The target is a TonB-dependent receptor from Rouxiella silvae, possibly a single domain of it.

Target sequence: MELDEQLQAGSVTRNYNNKRIGGNISLFEIKQPRAVVNQSGTHYGFYDEIKNRGLELSIYGAPVDQVRVYSSGSWTNPTLTKSEGGINKGNTPPGIPSYQLVAGGEWDLPFNRDVTLTGRVIHTGSQYLSEQNNLKLDPWTRFDVGLRYRVKVSNQKITWRAAVENIGNKSYWASAATDGNSRVSVGEPRTLKLSMSVDF

Starting minibinder sequence: GLSRTLRIEFIFRIDSGDKEIRVSITVDDDGERRTLTRALELRETDDPALWNARFTVSLDGEVLAVRDRIVPRN

The predicted pose of the binder on its target:
């Protein structure tokens, strides 16, 4: 089957100052089918079409050797260009936030460069819960922090990680399901993650 | 030469009424990855002395076993 998707994309990537700063900007327009049950409830097929236009931006760098920073953003405007029965034509499909922003960084500590402090902020814009676009989920923001410790023992690299995600314990709805009739994913509460990795 | 990684990860919910502990063990053998996960979820019941405990075992994201039990909160 020749897919009805049409992909149009353009991006520019630049690196300056011996890779101390870099970035990318992308513009896109994507058309793709979406599978749904027909109006009579008897057949599942690709009766819908979504056109998604958007902008993606990333900026990243290492201002000094011990610090790495990044930020990224995406802004999208997905629209049903075909809707089974014409019912939701022109609406935004549920479960797709209008934008998402992430920023974070790492800092190798001056007293022991094998120890790295990490931080991240995630902000997600509103999204529709309903196909009719009459219900929305609120935007939300979450902060994460962590530590990483690397040590080499007898040609084996051991990495220890500790992180607290959602350190502010924000209550939020993470995303809507696209086909679950108002189902939502609950945002995780404050969560401690501990891990150990061995390369051998 | 082979490249191999062992990763053990513990996840816990810190500030919730319901509680969750998850332990995942991942072996990555030259790009071939296997992950075994065991999870315990404690959900509140109508009886404040009891948890509804759910034990789950998963391999590579596929749930292999689920067991529910009512247990005391001690």
């Amino acid at each position: 089957m020749e897919l009805d998707e049409q992909l149009q994309a353009g991006s520019v990537t630049r690196n300056y100052n011996n890779k101390r700063i870099g970035g990318n900007i992308s513009l896109f327009e994507i058309k793709q089918p979406r599978a749904v049950v027909n109006q009579s409830g008897t057949h599942y097929g690709f009766y819908d079409e979504i056109k998604n236009r958007g902008l993606e931006l990333s900026i990243y760098g290492a201002p000094v050797d011990q610090v790495r920073v990044y930020s990224s953003g995406s802004w999208t405007n997905p629209t049903l260009t075909k809707s089974e029965g014409g019912i939701n034509k022109g609406n935004t499909p549920p479960g797709i936030p209008s934008y998402q922003l992430v920023a974070g960084g790492e800092w190798d500590l001056p007293f022991n460069r094998d120890v790295t402090l990490t931080g991240r902020v995630i902000h997600t814009g509103s999204q529709y819960l309903s196909e009719q676009n009459n219900l929305k989920l609120d935007p939300w923001t979450r902060f994460d922090v962590g530590l990483r410790y690397r040590v080499k023992v007898s040609n084996q690299k051991i990495t220890w990680r500790a992180a607290v995600e959602n350190i502010g314990n924000k209550s939020y709805w993470a995303s809507a399901a696209t086909d679950g009739n108002s189902r939502v994913s609950v945002g995780e509460p404050r969560t401690l993650k501990l891990s150990m990795s061995v390369d051998f | 030469g082979l490249s191999r990684t062992l990763r053990i990860e513990f996840i816990f919910r810190i500030d919730s009424g319901d509680k969750e502990i998850r332990v995942s063990i991942t072996v990555d053998d030259d790009g071939e990855r296997r992950t075994l996960t065991r999870a315990l979820e404690l959900r509140e019941t109508d009886d404040p002395a009891l948890w509804n405990a759910r034990f789950t075992v998963s391999l590579d994201g596929e749930v292999l076993a689920v067991r529910d039990r009512i247990v005391p909160r001690n």

Nothing here was tested experimentally: all structures and effects on binding are model predictions.

## Variant 1: Glu9Lys/Ile11Thr

Glu9Lys/Ile11Thr, in the binder's first strand, ranks far lower than the starting design, which serves as the reference. Originally, Glu9 rests against target Ser195 and Ile11 against target Lys193. The variant cannot be placed reliably on the target. A new positive charge near Lys193 and a loss of hydrophobic surface are both plausible causes, but they are not separated here.

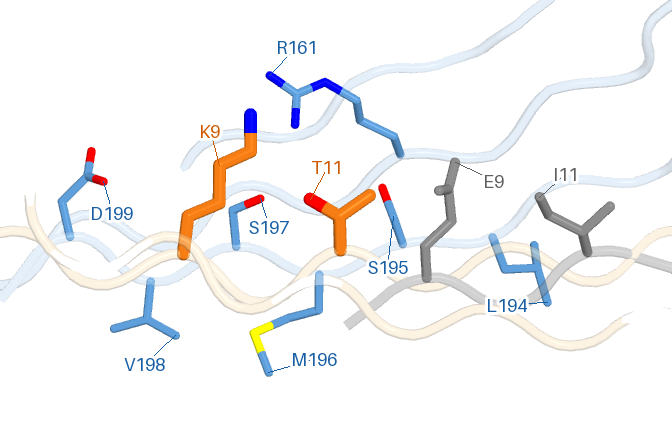
Glu9Lys/Ile11Thr laid onto the earlier pose near target Arg161 and Leu194 to Asp199, with old side chains gray, new ones orange and target residues blue. These views use one predicted model apiece and draw its polar contacts as dashes; some don't hold up in repeat predictions, and the text doesn't count them.

## Variant 2: Ile11Phe

With Ile11Phe, the design ranks lower. The contact between Ile11 and target Lys193 gives way to an uncertain binding pose. Phenylalanine is also hydrophobic, so the site may need isoleucine's compact, β-branched shape, which favors strands.

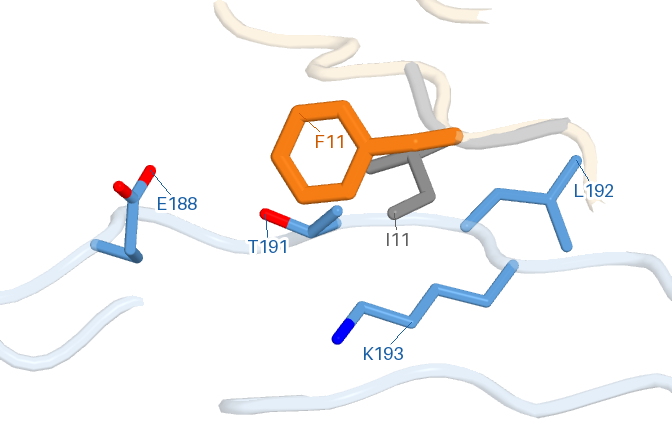
Ile11Phe beside target Glu188, Thr191, Leu192 and Lys193.

## Variant 3: Ile11Asp

Ile11Asp ranks far lower. Aspartate could in principle pair with target Lys193, yet no dependable pose emerges. It is a poor strand former and probably cannot replace isoleucine's nonpolar contact with the lysine.

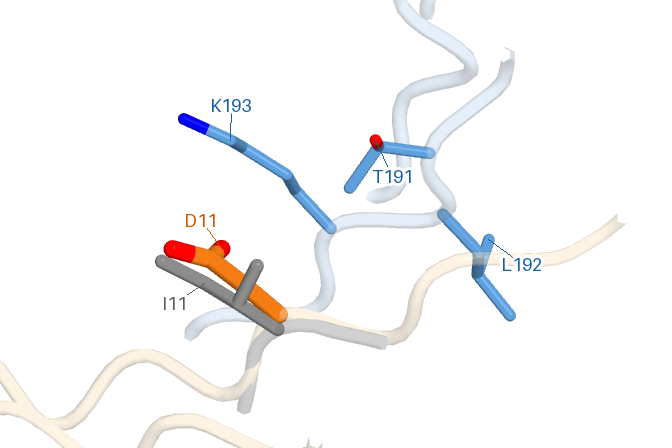
Ile11Asp with target Thr191, Leu192 and Lys193.

## Variant 4: Ile14Leu

Ile14Leu, in the loop after the first strand, leaves the rank essentially unchanged. Ile14 only grazes target Arg190, whereas leucine makes a backbone hydrogen bond with it and lies against both Arg190 and Leu192. The added contacts bring no evident gain, and the starting design remains the reference.

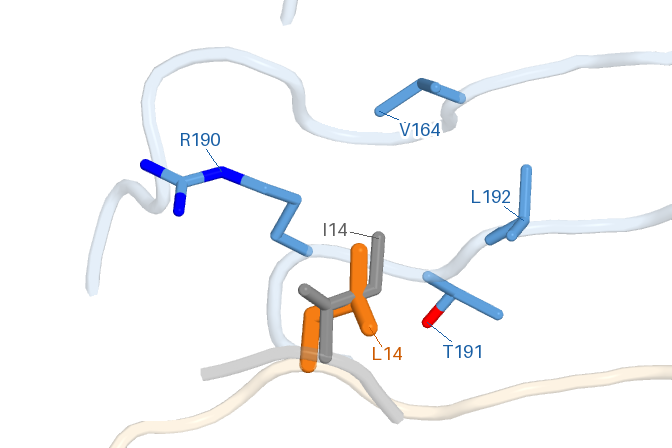
Ile14Leu among target Val164, Arg190, Thr191 and Leu192.

## Variant 5: Arg7Thr

The first-strand substitution Arg7Thr ranks higher. Arg7 hydrogen-bonds to target Ser195 but sits close to the like charge of target Arg161. Threonine instead contacts and hydrogen-bonds to target Ser197, while binder Arg13 loses touch with target Pro189. Relief of charge repulsion is a likely benefit, and this variant becomes the reference.

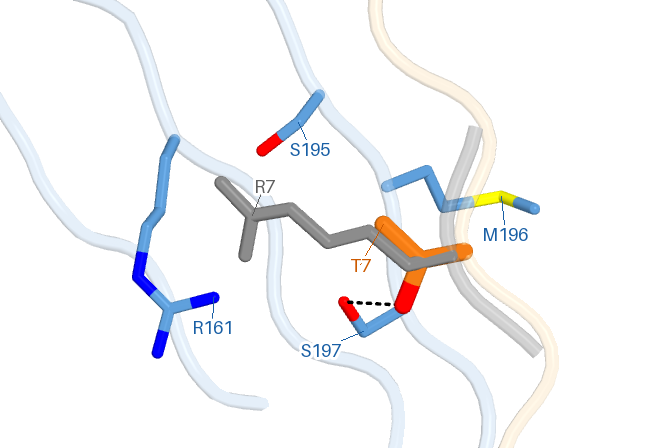
Arg7Thr near target Arg161, Ser195, Met196 and Ser197.

## Variant 6: Leu6Val

Leu6Val ranks level with the reference and is not retained. Either residue, early in the first strand, makes a backbone hydrogen bond with target Val198 and touches target Phe200. The shorter side chain appears sufficient in this setting.

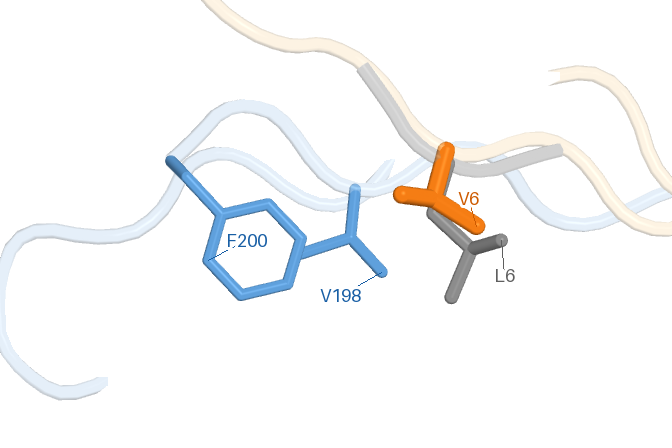
Leu6Val beside target Val198 and Phe200.

## Variant 7: Glu9Val/Asp15Val

Together, Glu9Val/Asp15Val lower the rank. Strand position 9 still meets target Ser195, and loop position 15 still meets target Pro189, its partner in this model of the reference. Binder Phe10 gains contact with target Leu194, and binder Arg13 trades close contact with target Glu188 for Pro189. These shifts explain little. Removing two acidic groups near target Lys193 and Arg190 may be costly, but neither substitution can be blamed individually.

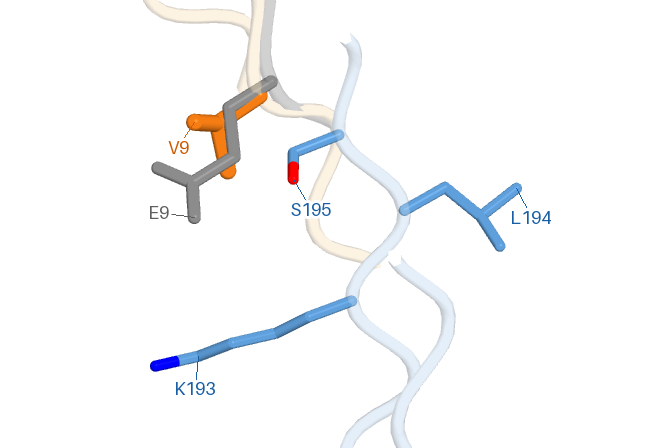
Glu9Val with target Lys193, Leu194 and Ser195.

## Variant 8: Thr7Glu/Arg13Lys

Thr7Glu/Arg13Lys, both in the first strand, ranks about the same and is not carried forward. Glu7 touches target Ser197 without threonine's hydrogen bond. Lys13 keeps arginine's salt bridge to target Glu188 and its contact with Thr191, but no longer lies close to the positive Lys193. Binder Ile14 also gains a backbone hydrogen bond and close contact with target Arg190. Gains and losses may cancel, or avoiding a positive charge at position 7 may matter more than the hydrogen bond.

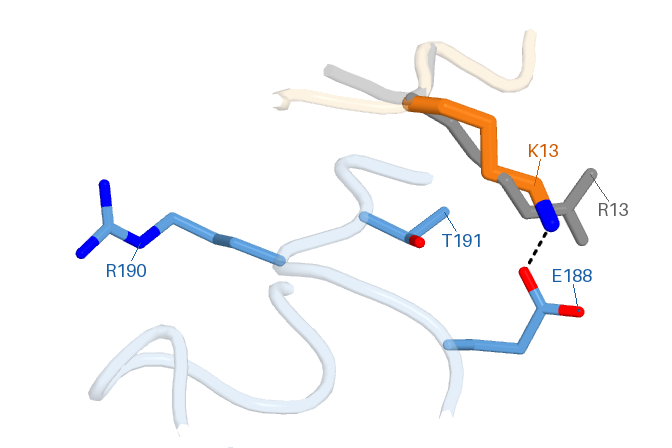
Arg13Lys near target Glu188, Arg190 and Thr191.

## Variant 9: Ile8Val/Ile11Val

The rank holds steady with Ile8Val/Ile11Val, so the reference stands. Within the first strand, Val8 preserves the backbone hydrogen bond to target Met196, and Val11 preserves the contact with target Lys193. Binder Arg13 shifts its close contacts from target Glu188 and Thr191 to Pro189. Valine's acceptance at position 11 supports a preference for side chains that are both nonpolar and β-branched.

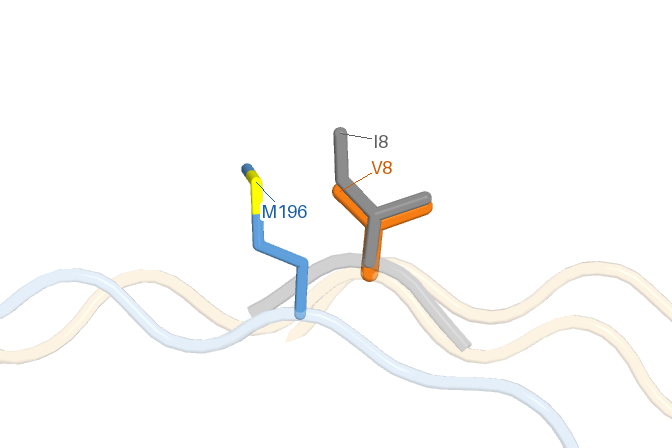
Ile8Val next to target Met196.

## Variant 10: Phe10Trp

Phe10Trp, midway along the first strand, ranks higher and becomes the reference. Phe10 engages target Leu194 through backbone hydrogen bonding. Tryptophan keeps this pairing and also lies against target Leu194 and Ser195, while binder Arg13 picks up contact with target Pro189. The larger ring probably covers surface that phenylalanine leaves exposed.

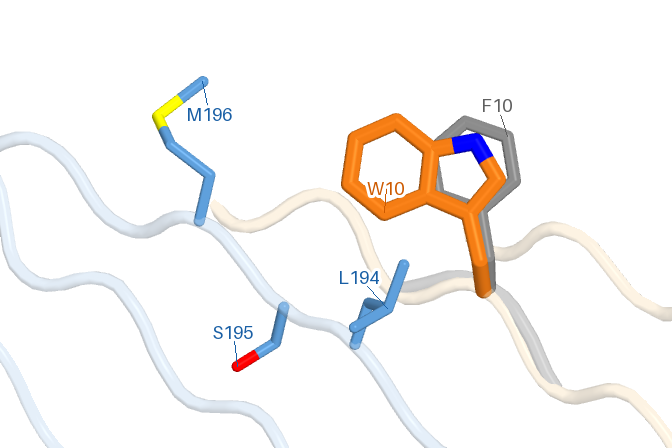
Phe10Trp with target Leu194, Ser195 and Met196.

## Variant 11: Phe12Gln

Phe12Gln ranks lower. Glutamine maintains the strand's backbone hydrogen bond to target Leu192 but loses the ring's contact with that residue. Binder Trp10 also lets go of target Ser195, and binder Arg13 of target Thr191. Binder Ile14 gains contacts with target Arg190 and Leu192, but these apparently do not make up for putting a polar group beside a hydrophobic leucine.

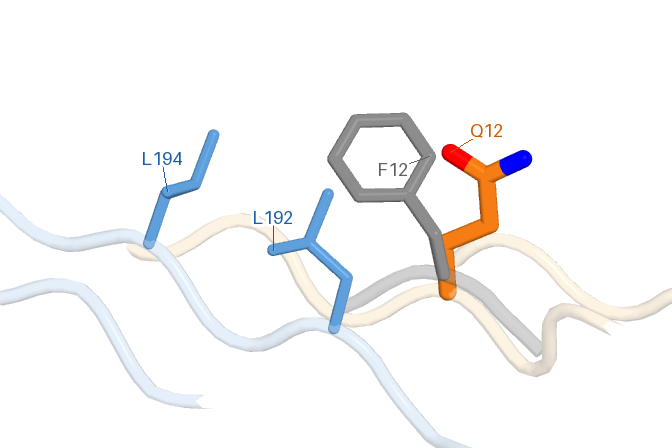
Phe12Gln beside target Leu192 and Leu194.

## Variant 12: Asp15Ser

The rank falls with the loop substitution Asp15Ser. In the current reference, Asp15 lies against target Arg190, forms a salt bridge with it and makes a backbone hydrogen bond to target Asn169. Serine only contacts target Pro189. Its neutral side chain cannot replace the charge pair, which likely holds the loop in place.

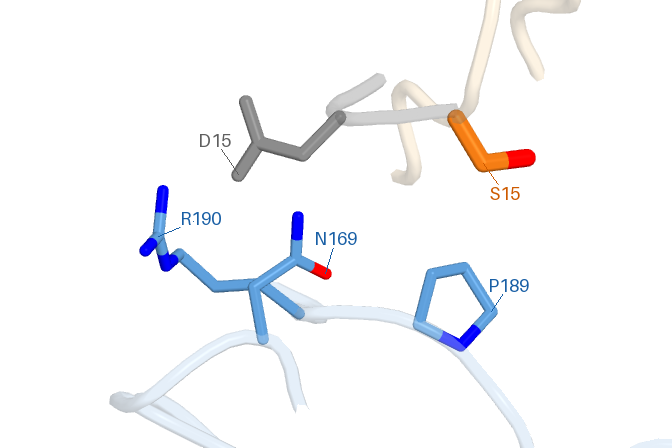
Asp15Ser near target Asn169, Pro189 and Arg190.

## Variant 13: Ser16Leu

Ser16Leu, in the same loop, ranks far lower. Ser16 sits against target Pro189, whereas leucine hardly reaches it. That loss alone seems too small to explain the drop; the loop's shape may require a small or polar residue.

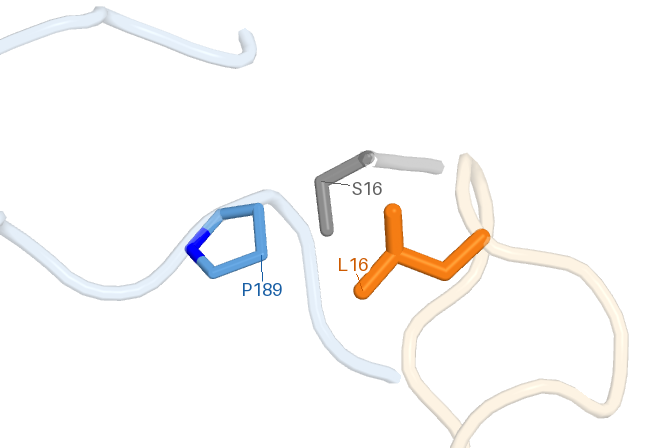
Ser16Leu near target Pro189, with the old binder laid onto the new pose.

## Variant 14: Arg13Lys/Ile14Leu

At the junction of strand and loop, Arg13Lys/Ile14Leu ranks higher and becomes the reference. Lys13 retains the salt bridge to target Glu188 and the contact with Thr191. It gives up arginine's hydrogen bond to Thr191 and contact with Pro189, but also escapes the like charge of target Lys193. Leu14, like isoleucine, only brushes target Arg190.

Reduced repulsion may help. However, both substitutions appeared earlier in variants that left the rank unchanged, so the gain may depend on their combination or on Trp10.

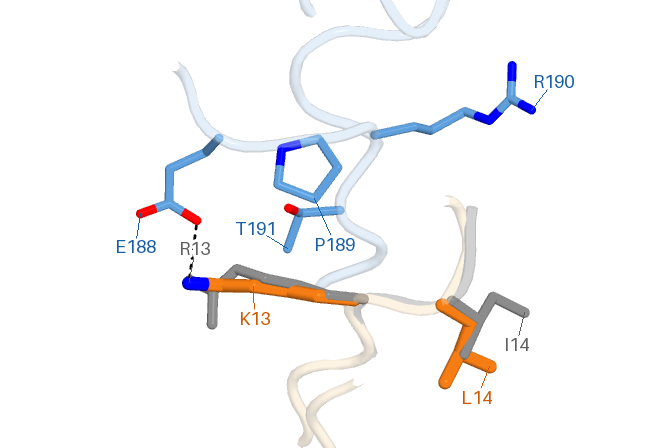
Arg13Lys/Ile14Leu with target Glu188, Pro189, Arg190 and Thr191.

## Variant 15: Leu6Val

Applied to the current reference, Leu6Val ranks lower. Leu6 now lies against target Val198 as well as Phe200. Valine keeps the backbone hydrogen bond and the Phe200 contact but loses the close fit to Val198, which may explain why it is no longer neutral as in variant 6. Farther away, binder Asp15 loses its hydrogen bond to target Asn169, and binder Ser16 its contact with target Pro189.

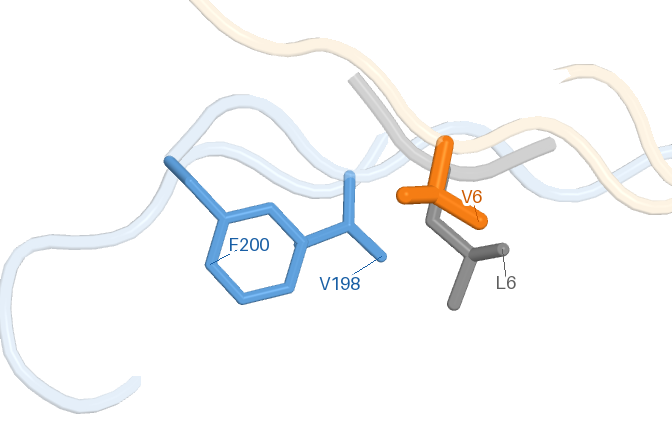
Leu6Val next to target Val198 and Phe200.

## Variant 16: Leu6Met/Asp15Tyr

Leu6Met/Asp15Tyr ranks lower than the reference. Methionine keeps the strand's backbone pairing and the contact with target Phe200, but not leucine's fit against Val198. In the loop, tyrosine exchanges aspartate's interactions with target Arg190 and Asn169 for a contact with Pro189. Both losses resemble those of earlier single substitutions, so either could contribute.

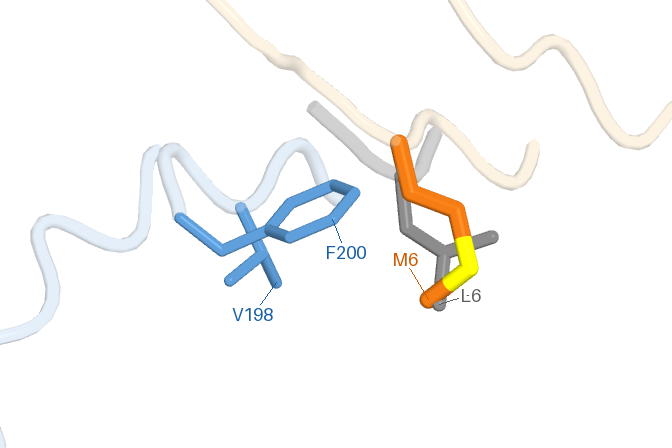
Leu6Met beside target Val198 and Phe200.

## Final design and target preferences

Variant 14 is the best design overall. It carries Arg7Thr/Phe10Trp/Arg13Lys/Ile14Leu, ranks far higher than the starting design and has a confidently predicted interface.

Final sequence: GLSRTLTIEWIFKLDSGDKEIRVSITVDDDGERRTLTRALELRETDDPALWNARFTVSLDGEVLAVRDRIVPRN

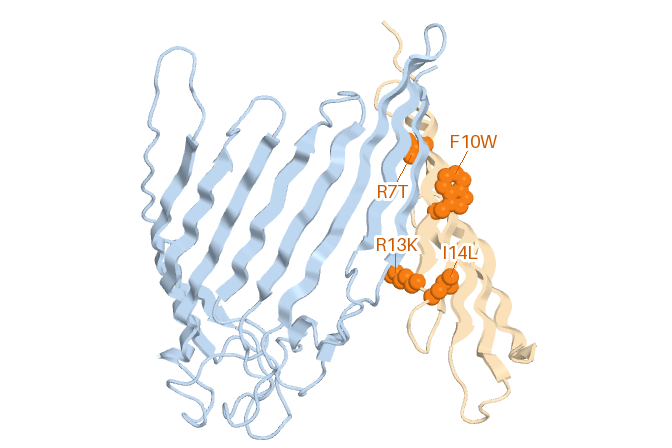
The final complex, with the target pale blue, the binder pale orange and side chains that differ from the start as orange spheres.

The predictions favor a binder strand paired with the target's C-terminal strand. Backbone hydrogen bonds join binder residues 4, 6, 8, 10 and 12 to target Phe200, Val198, Met196, Leu194 and Leu192, respectively. Hydrophobic side chains suit this row: leucine at 6, isoleucine or valine at 8, tryptophan at 10 and phenylalanine at 12.

On the strand's other face, the models favor threonine at 7 toward target Ser197 and isoleucine or valine at 11 against target Lys193. Binder Thr5 and Glu9 meet target Asp199 and Ser195, and a positive residue at 13 pairs with target Glu188, with lysine there and Leu14 in the best design. In the loop, Asp15 is favored opposite target Arg190 and Ser16 beside target Pro189.

The predictions argue against arginine at 7 near target Arg161, an aromatic or acidic residue at 11, glutamine at 12, loss of the negative charge at 15, and leucine at 16. In the final design, they also disfavor shortening Leu6 to valine.